Mutational analysis of a minibinder against a DinB family protein

The target was a DinB family protein from Bacteroidota, possibly a single domain of it, with this sequence: MSTIIQSLLKEMEQEAQTTRKMLSRVPNDKYDWKPHPKSMNIKSLATHIAELPTWVTMAVTTDELDFASNPYQPQDITNTDDLLKYFEKSLANGREHLEKTNEKTLDEQWVLRNGDEIYSKSSKAEVIRMTYCQIVHHRAQLGVFLRLLDVPIPGSYGPSADDMSF

The binding site combined several helices with neighboring strands and loops. The starting design was a 72-residue helical minibinder: GDEEDEEELVRAAYELLDEFENMGPERFKSKEAYFGASLGAYLLRRALASGDYAAIRALAKFLRDVKEKYTN

All complexes were modeled, and the binding outcomes drawn from them were predictions, not measurements. Each step was made on the current lead, the best design up to that point, and compared with it.

Step 1 introduced N22Q+V66F. Binder Asn22 had rested against target Lys38, while Val66 grazed target Phe67. The variant scored level with the lead and was not kept. Gln22 still met Lys38 and Phe66 packed against Phe67, but other contacts came and went, possibly offsetting any gain.

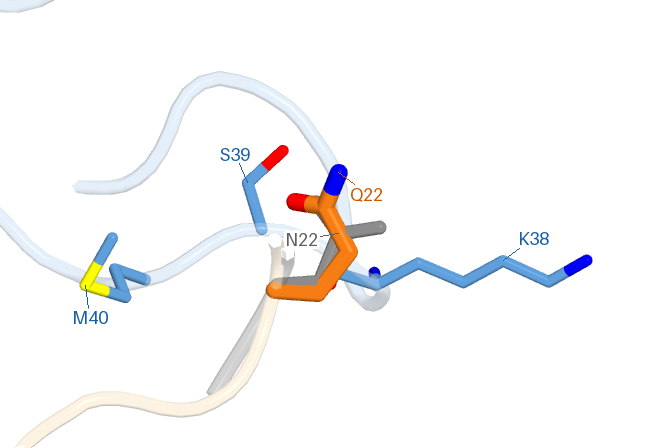
N22Q beside target Lys38, Ser39 and Met40, with the old side chain in gray, the new one in orange and target residues in blue. Throughout, dashed lines are the polar contacts of just the one model drawn; some don't hold up in repeat predictions, and the text doesn't count them.

Step 2, E21D, shortened a helix 1 glutamate that hydrogen-bonded to target His137. Predicted binding was essentially unchanged, and the lead stayed. Asp21 lost the bond and only brushed target Met40, suggesting that the bond contributed little.

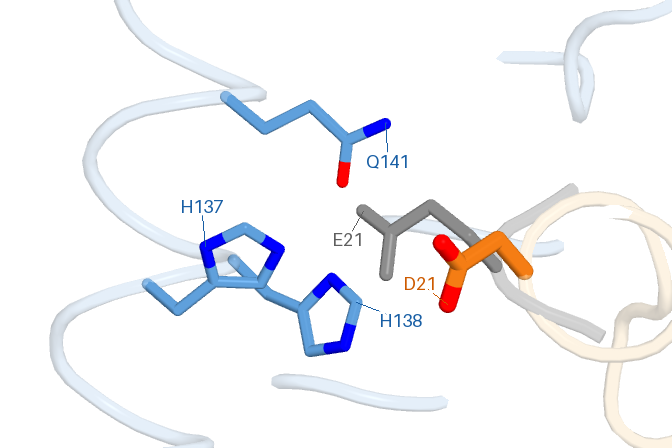
E21D with target His137, His138 and Gln141.

Step 3 made G36N+L39I in helix 2. Gly36 had scarcely reached target Leu65 and Leu112, whereas Leu39 lay against target Trp110, Val127 and Met130. The pair scored about the same as the lead and was dropped. Asn36 hydrogen-bonded to the target's Leu65 backbone and met its Phe67 and Leu112, while Ile39 lost Val127, so the effects may have canceled.

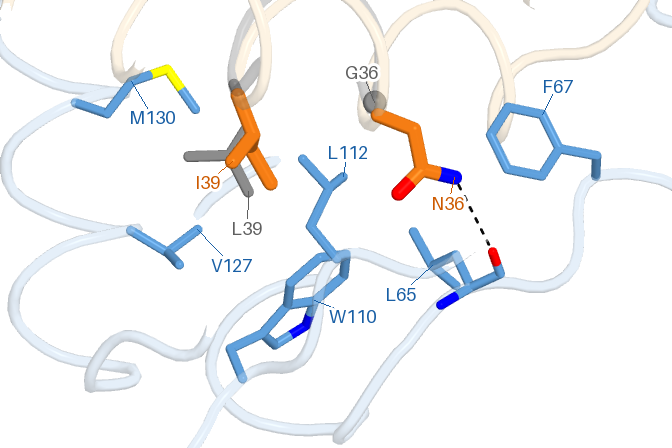
G36N+L39I among target Leu65, Phe67, Trp110, Leu112, Val127 and Met130.

In step 4, Y70W enlarged a helix 3 ring that leaned on target Phe67. The prediction hardly moved, and Tyr70 was retained. Tryptophan made the same contact, apparently gaining nothing from its extra surface.

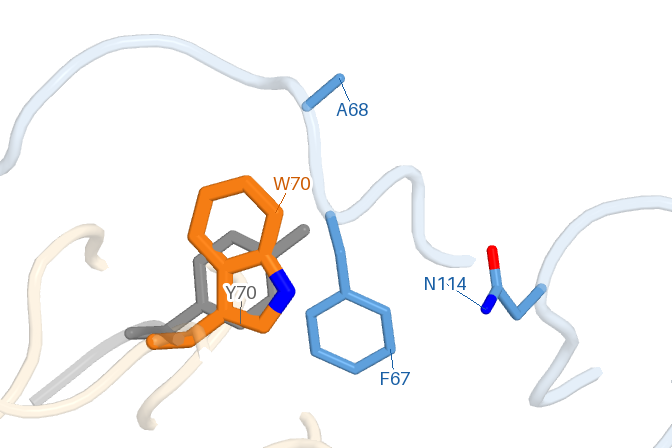
Y70W near target Phe67, Ala68 and Asn114.

Step 5 combined E32K+F35W+R46A in helix 2. Glu32 had made only marginal contact, Phe35 sat among target Trp55, Met58, Trp110 and Val127, and Arg46 formed a salt bridge with target Glu126. The variant was predicted to bind worse and was discarded. Lys32 reached target Leu65 and Trp35 added target Ala59, but Ala46 had no stable partner. The lost salt bridge was a plausible cause, as was crowding by the larger ring.

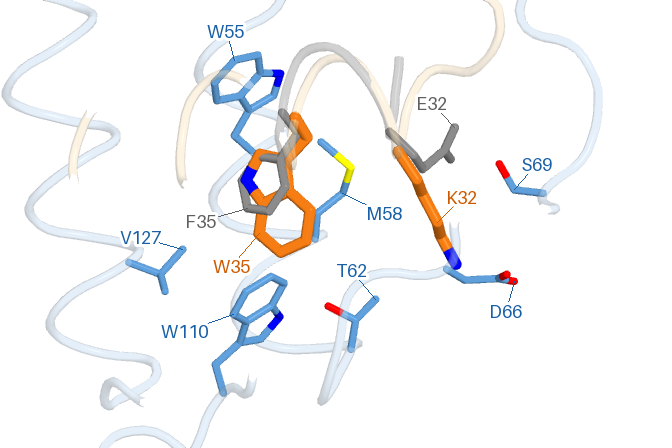
E32K+F35W with target Trp55, Met58, Asp66, Trp110 and Val127.

Step 6 tested P25N+G36V+F62V. Loop residue Pro25 had rested on target Ser44, Thr47 and His48, Gly36 made little contact, and Phe62 in helix 3 spanned target Phe67, Leu112 and Tyr119. This design scored far below the lead. Val36 picked up Phe67 and Leu112, but Asn25 only skimmed the target and Val62 kept just Tyr119. Weakening separate packing sites together probably outweighed the gain.

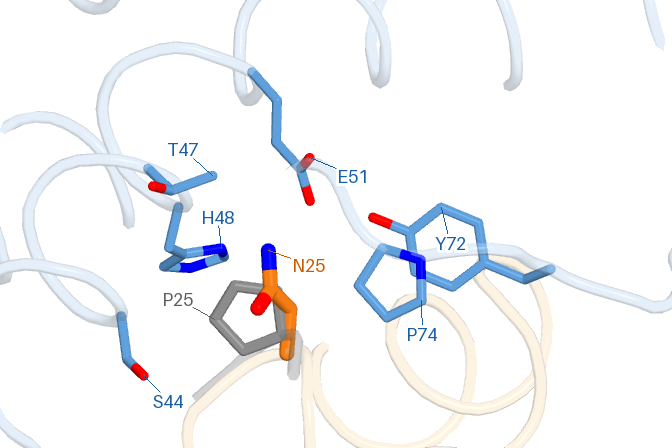
P25N near target Ser44, Thr47, His48, Glu51 and Tyr72.

Step 7, E21R, reversed the charge of the binder glutamate bonded to target His137. Predicted binding worsened, so Glu21 stayed. Arg21 lost the bond and grazed target Met40, just as the tolerated Asp21 had. Its positive charge or bulk was therefore a likelier cause than the missing bond.

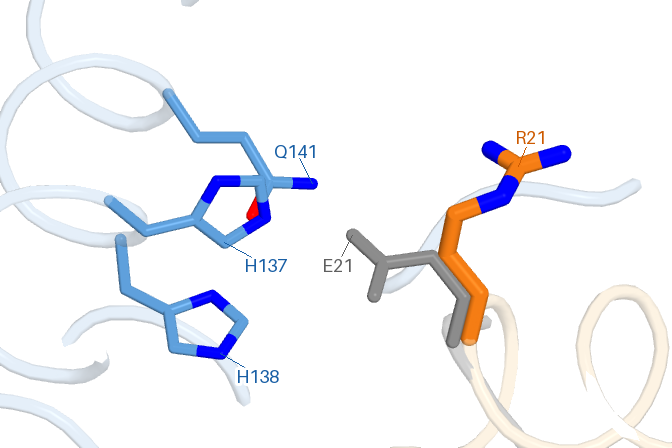
E21R with target His137, His138 and Gln141.

Step 8, L39V+R46H, altered the leucine lying on target Trp110, Val127 and Met130 and the arginine paired with target Glu126. It scored below the lead and was set aside. Val39 lost Val127, and His46 made no lasting contact. Losing Val127 had been tolerated in step 3, so the salt bridge, also broken in step 5, was the stronger suspect.

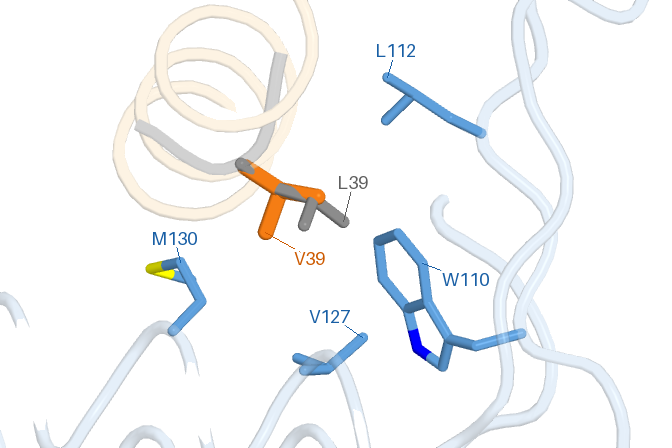
L39V among target Trp110, Leu112, Val127 and Met130.

Step 9 introduced Y42W+L43K+T71V. In helix 2, Tyr42 had touched target Met130 and Leu43 barely reached target Ser120 and Glu126; Thr71, near the binder's end, had no stable contact. The variant was predicted to bind better and became the current lead. Trp42 covered Glu126 and Met130, while Val71 remained unengaged. Lys43 formed a salt bridge with Glu126 and hydrogen-bonded to target Ser120, Ser122 and the Lys121 backbone. Its amine probably suited this polar patch better than leucine had, although the mutations were not tested separately.

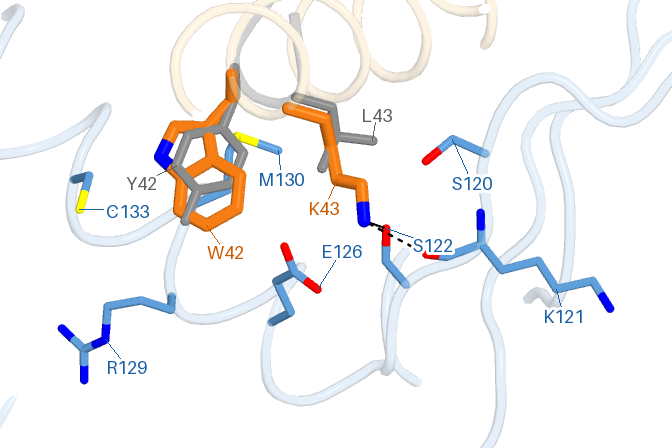
Y42W+L43K with target Ser120, Lys121, Ser122, Glu126 and Met130.

Step 10 applied N22G+F35N+K43G to residues that had engaged, respectively, target Lys38, the hydrophobic patch around Trp55 and the polar patch around Glu126. The result fell far below the lead. Gly22 kept only faint contacts, Asn35 retained Trp55 alone, and Gly43 lost the whole polar network. A small amide in nonpolar surroundings was probably costly, and the glycines may also have loosened their helices.

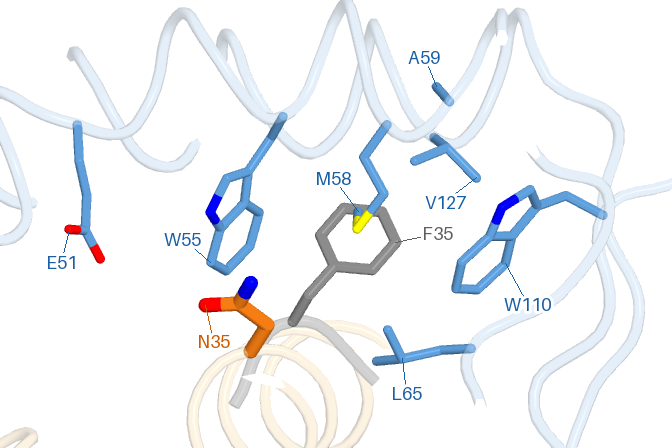
F35N among target Trp55, Met58, Ala59, Trp110 and Val127.

In step 11, K31R+K43L changed a helix 2 lysine resting on target Tyr72 and the lysine bridging to target Glu126. The design was predicted to bind worse and was not adopted. Arg31 kept Tyr72 and added target Met58, whereas Leu43 merely brushed target Ser120. This supported a role for Lys43, without excluding a cost from Arg31.

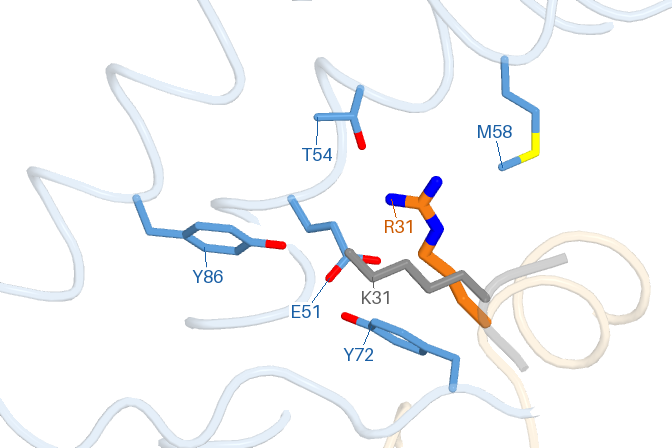
K31R near target Glu51, Met58, Tyr72 and Tyr86.

Step 12 made S30W+K43L+A58F. Loop residue Ser30 had hydrogen-bonded to target Ser69, Lys43 held its polar network, and Ala58 in helix 3 grazed target Tyr119. Predicted binding was far worse, leaving the lead in place. Trp30 traded its bond for packing against target Leu65, Phe67, Pro71 and Tyr72, Phe58 gained nothing, and Leu43 again lost the network. The steeper decline than in step 11 suggested that at least one new ring fitted poorly.

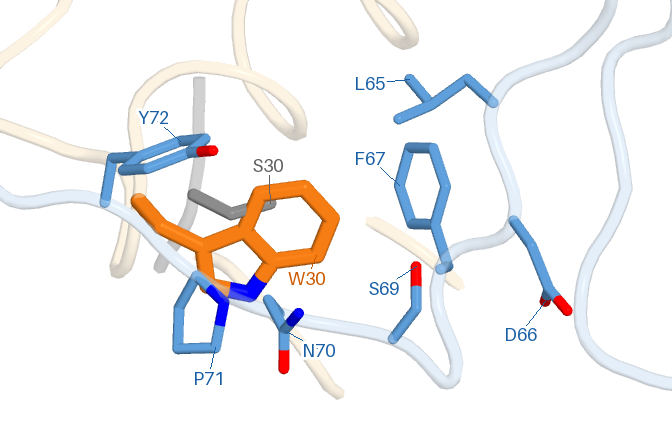
S30W beside target Leu65, Phe67, Ser69, Pro71 and Tyr72.

Step 13, A33V, enlarged a helix 2 alanine in faint contact with target Leu65. It scored above the current lead and replaced it. Val33 itself only skimmed target Leu65 and Phe67. Elsewhere, binder Glu21 and Leu59 gained packing against target His137 and Tyr119, respectively, while helix 3 lost some contacts with Phe67. The gain belonged to this mutation, but the contacts did not clearly explain it.

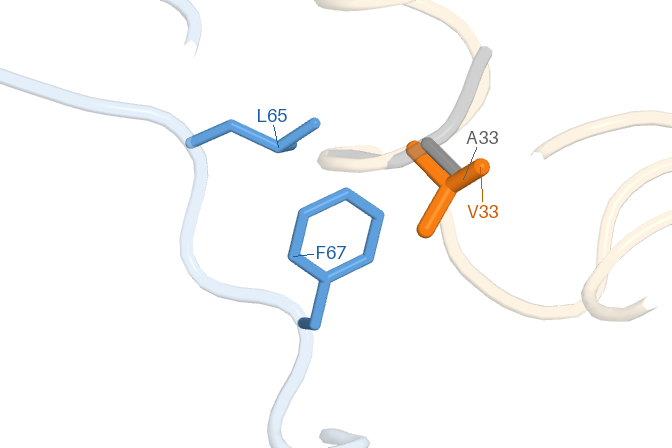
A33V with target Leu65 and Phe67.

Step 14 tested E32Q+Y34H. Glu32 had lightly touched target Leu65, Asp66 and Asn70, and Tyr34 lay against target His48 and Trp55, hydrogen-bonding to the former. The pair was predicted to bind better and was carried forward. Gln32 and nearby Ser30 gained hydrogen bonds to target Ser69, while His34 kept the packing without the bond. Removing a negative charge near Asp66 may have helped, as may the smaller ring.

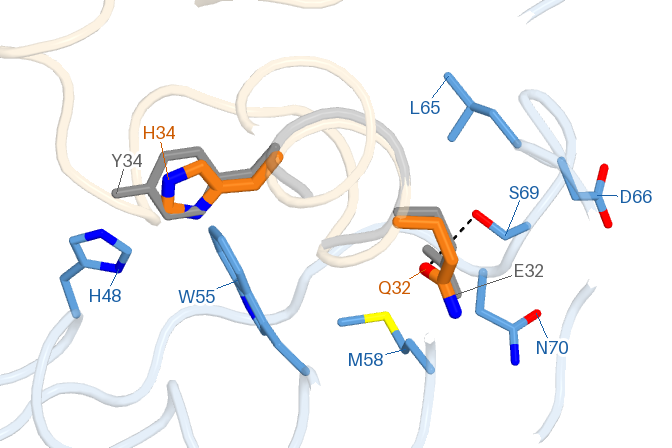
E32Q+Y34H with target His48, Trp55, Asp66, Ser69 and Asn70.

Step 15, V33W+H34I, replaced the valine skimming target Leu65 and Phe67 and the histidine lying on target His48 and Trp55. The variant scored far below the lead. Trp33 pressed against target Leu65, Asp66 and Phe67, but Ile34 lost His48, and the bonds to Ser69 disappeared. The bulky indole may have pushed the binder out of register with this loop, compounding the loss of the ring at position 34.

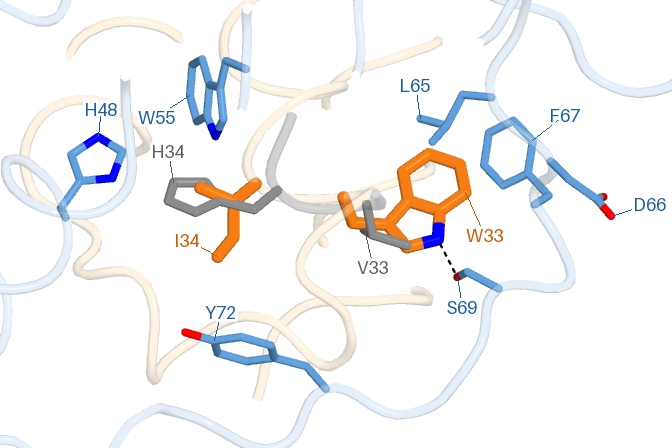
V33W+H34I among target His48, Trp55, Leu65, Asp66, Phe67 and Ser69.

Step 16 combined S38Q+L39I+F62V. Ser38 had touched target Trp55; Leu39 met target Trp110, Leu112, Val127 and Met130; and Phe62 covered target Leu65, Leu112 and Tyr119. Predicted binding was worse, and the mutations were dropped. Gln38 gained a hydrogen bond to target Gln134, but Ile39 and Val62 both lost Leu112, and the Ser69 bonds again vanished. These losses probably exceeded the benefit of the new bond.

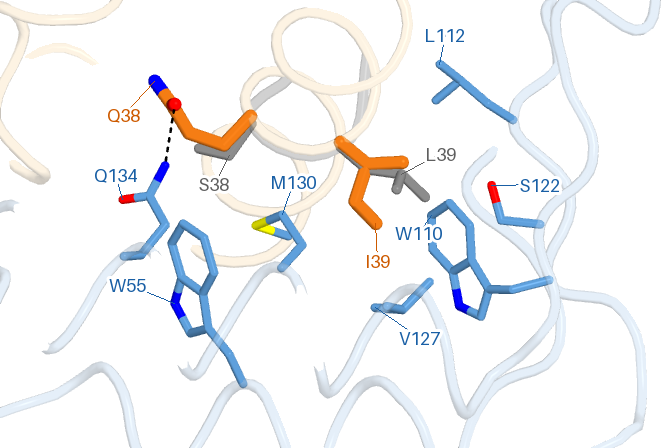
S38Q+L39I near target Trp55, Trp110, Leu112, Val127, Met130 and Gln134.

The best design was the lead from step 14, which carried E32Q+A33V+Y34H+Y42W+L43K+T71V. It scored far above the starting design, and its interface was modeled with confidence. Its sequence was: GDEEDEEELVRAAYELLDEFENMGPERFKSKQVHFGASLGAWKLRRALASGDYAAIRALAKFLRDVKEKYVN

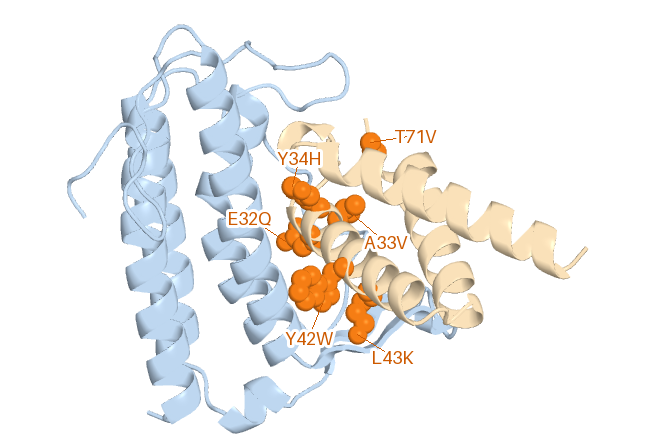
The final complex, with the target in pale blue, the binder in pale orange and side chains that differ from the start as orange spheres.

Overall, the predictions favored a hydrophobic center on binder helix 2, with Phe35 and Leu39 filling the target surface formed by Trp55, Met58, Trp110, Leu112, Val127 and Met130. Binder Pro25 near target His48 and binder Phe62 over target Leu112 and Tyr119 flanked it. The preferred design also had a small branched residue at position 33, a compact ring at 34 and a large aromatic at 42 against target Met130. At the polar edges, it placed a neutral amide at 32 beside target Ser69 and a lysine at 43 facing target Ser122 and Glu126.

The predictions disfavored arginine at binder position 21 and designs that removed the positive charge at 43 or 46, replaced Pro25, shrank Phe35 or Phe62, or put tryptophan at 30 or 33. Most of these preferences came from combined mutations and so remained inferences about individual positions. Extra contact from a bulky side chain was not enough when existing polar bonds or hydrophobic packing were lost along with it.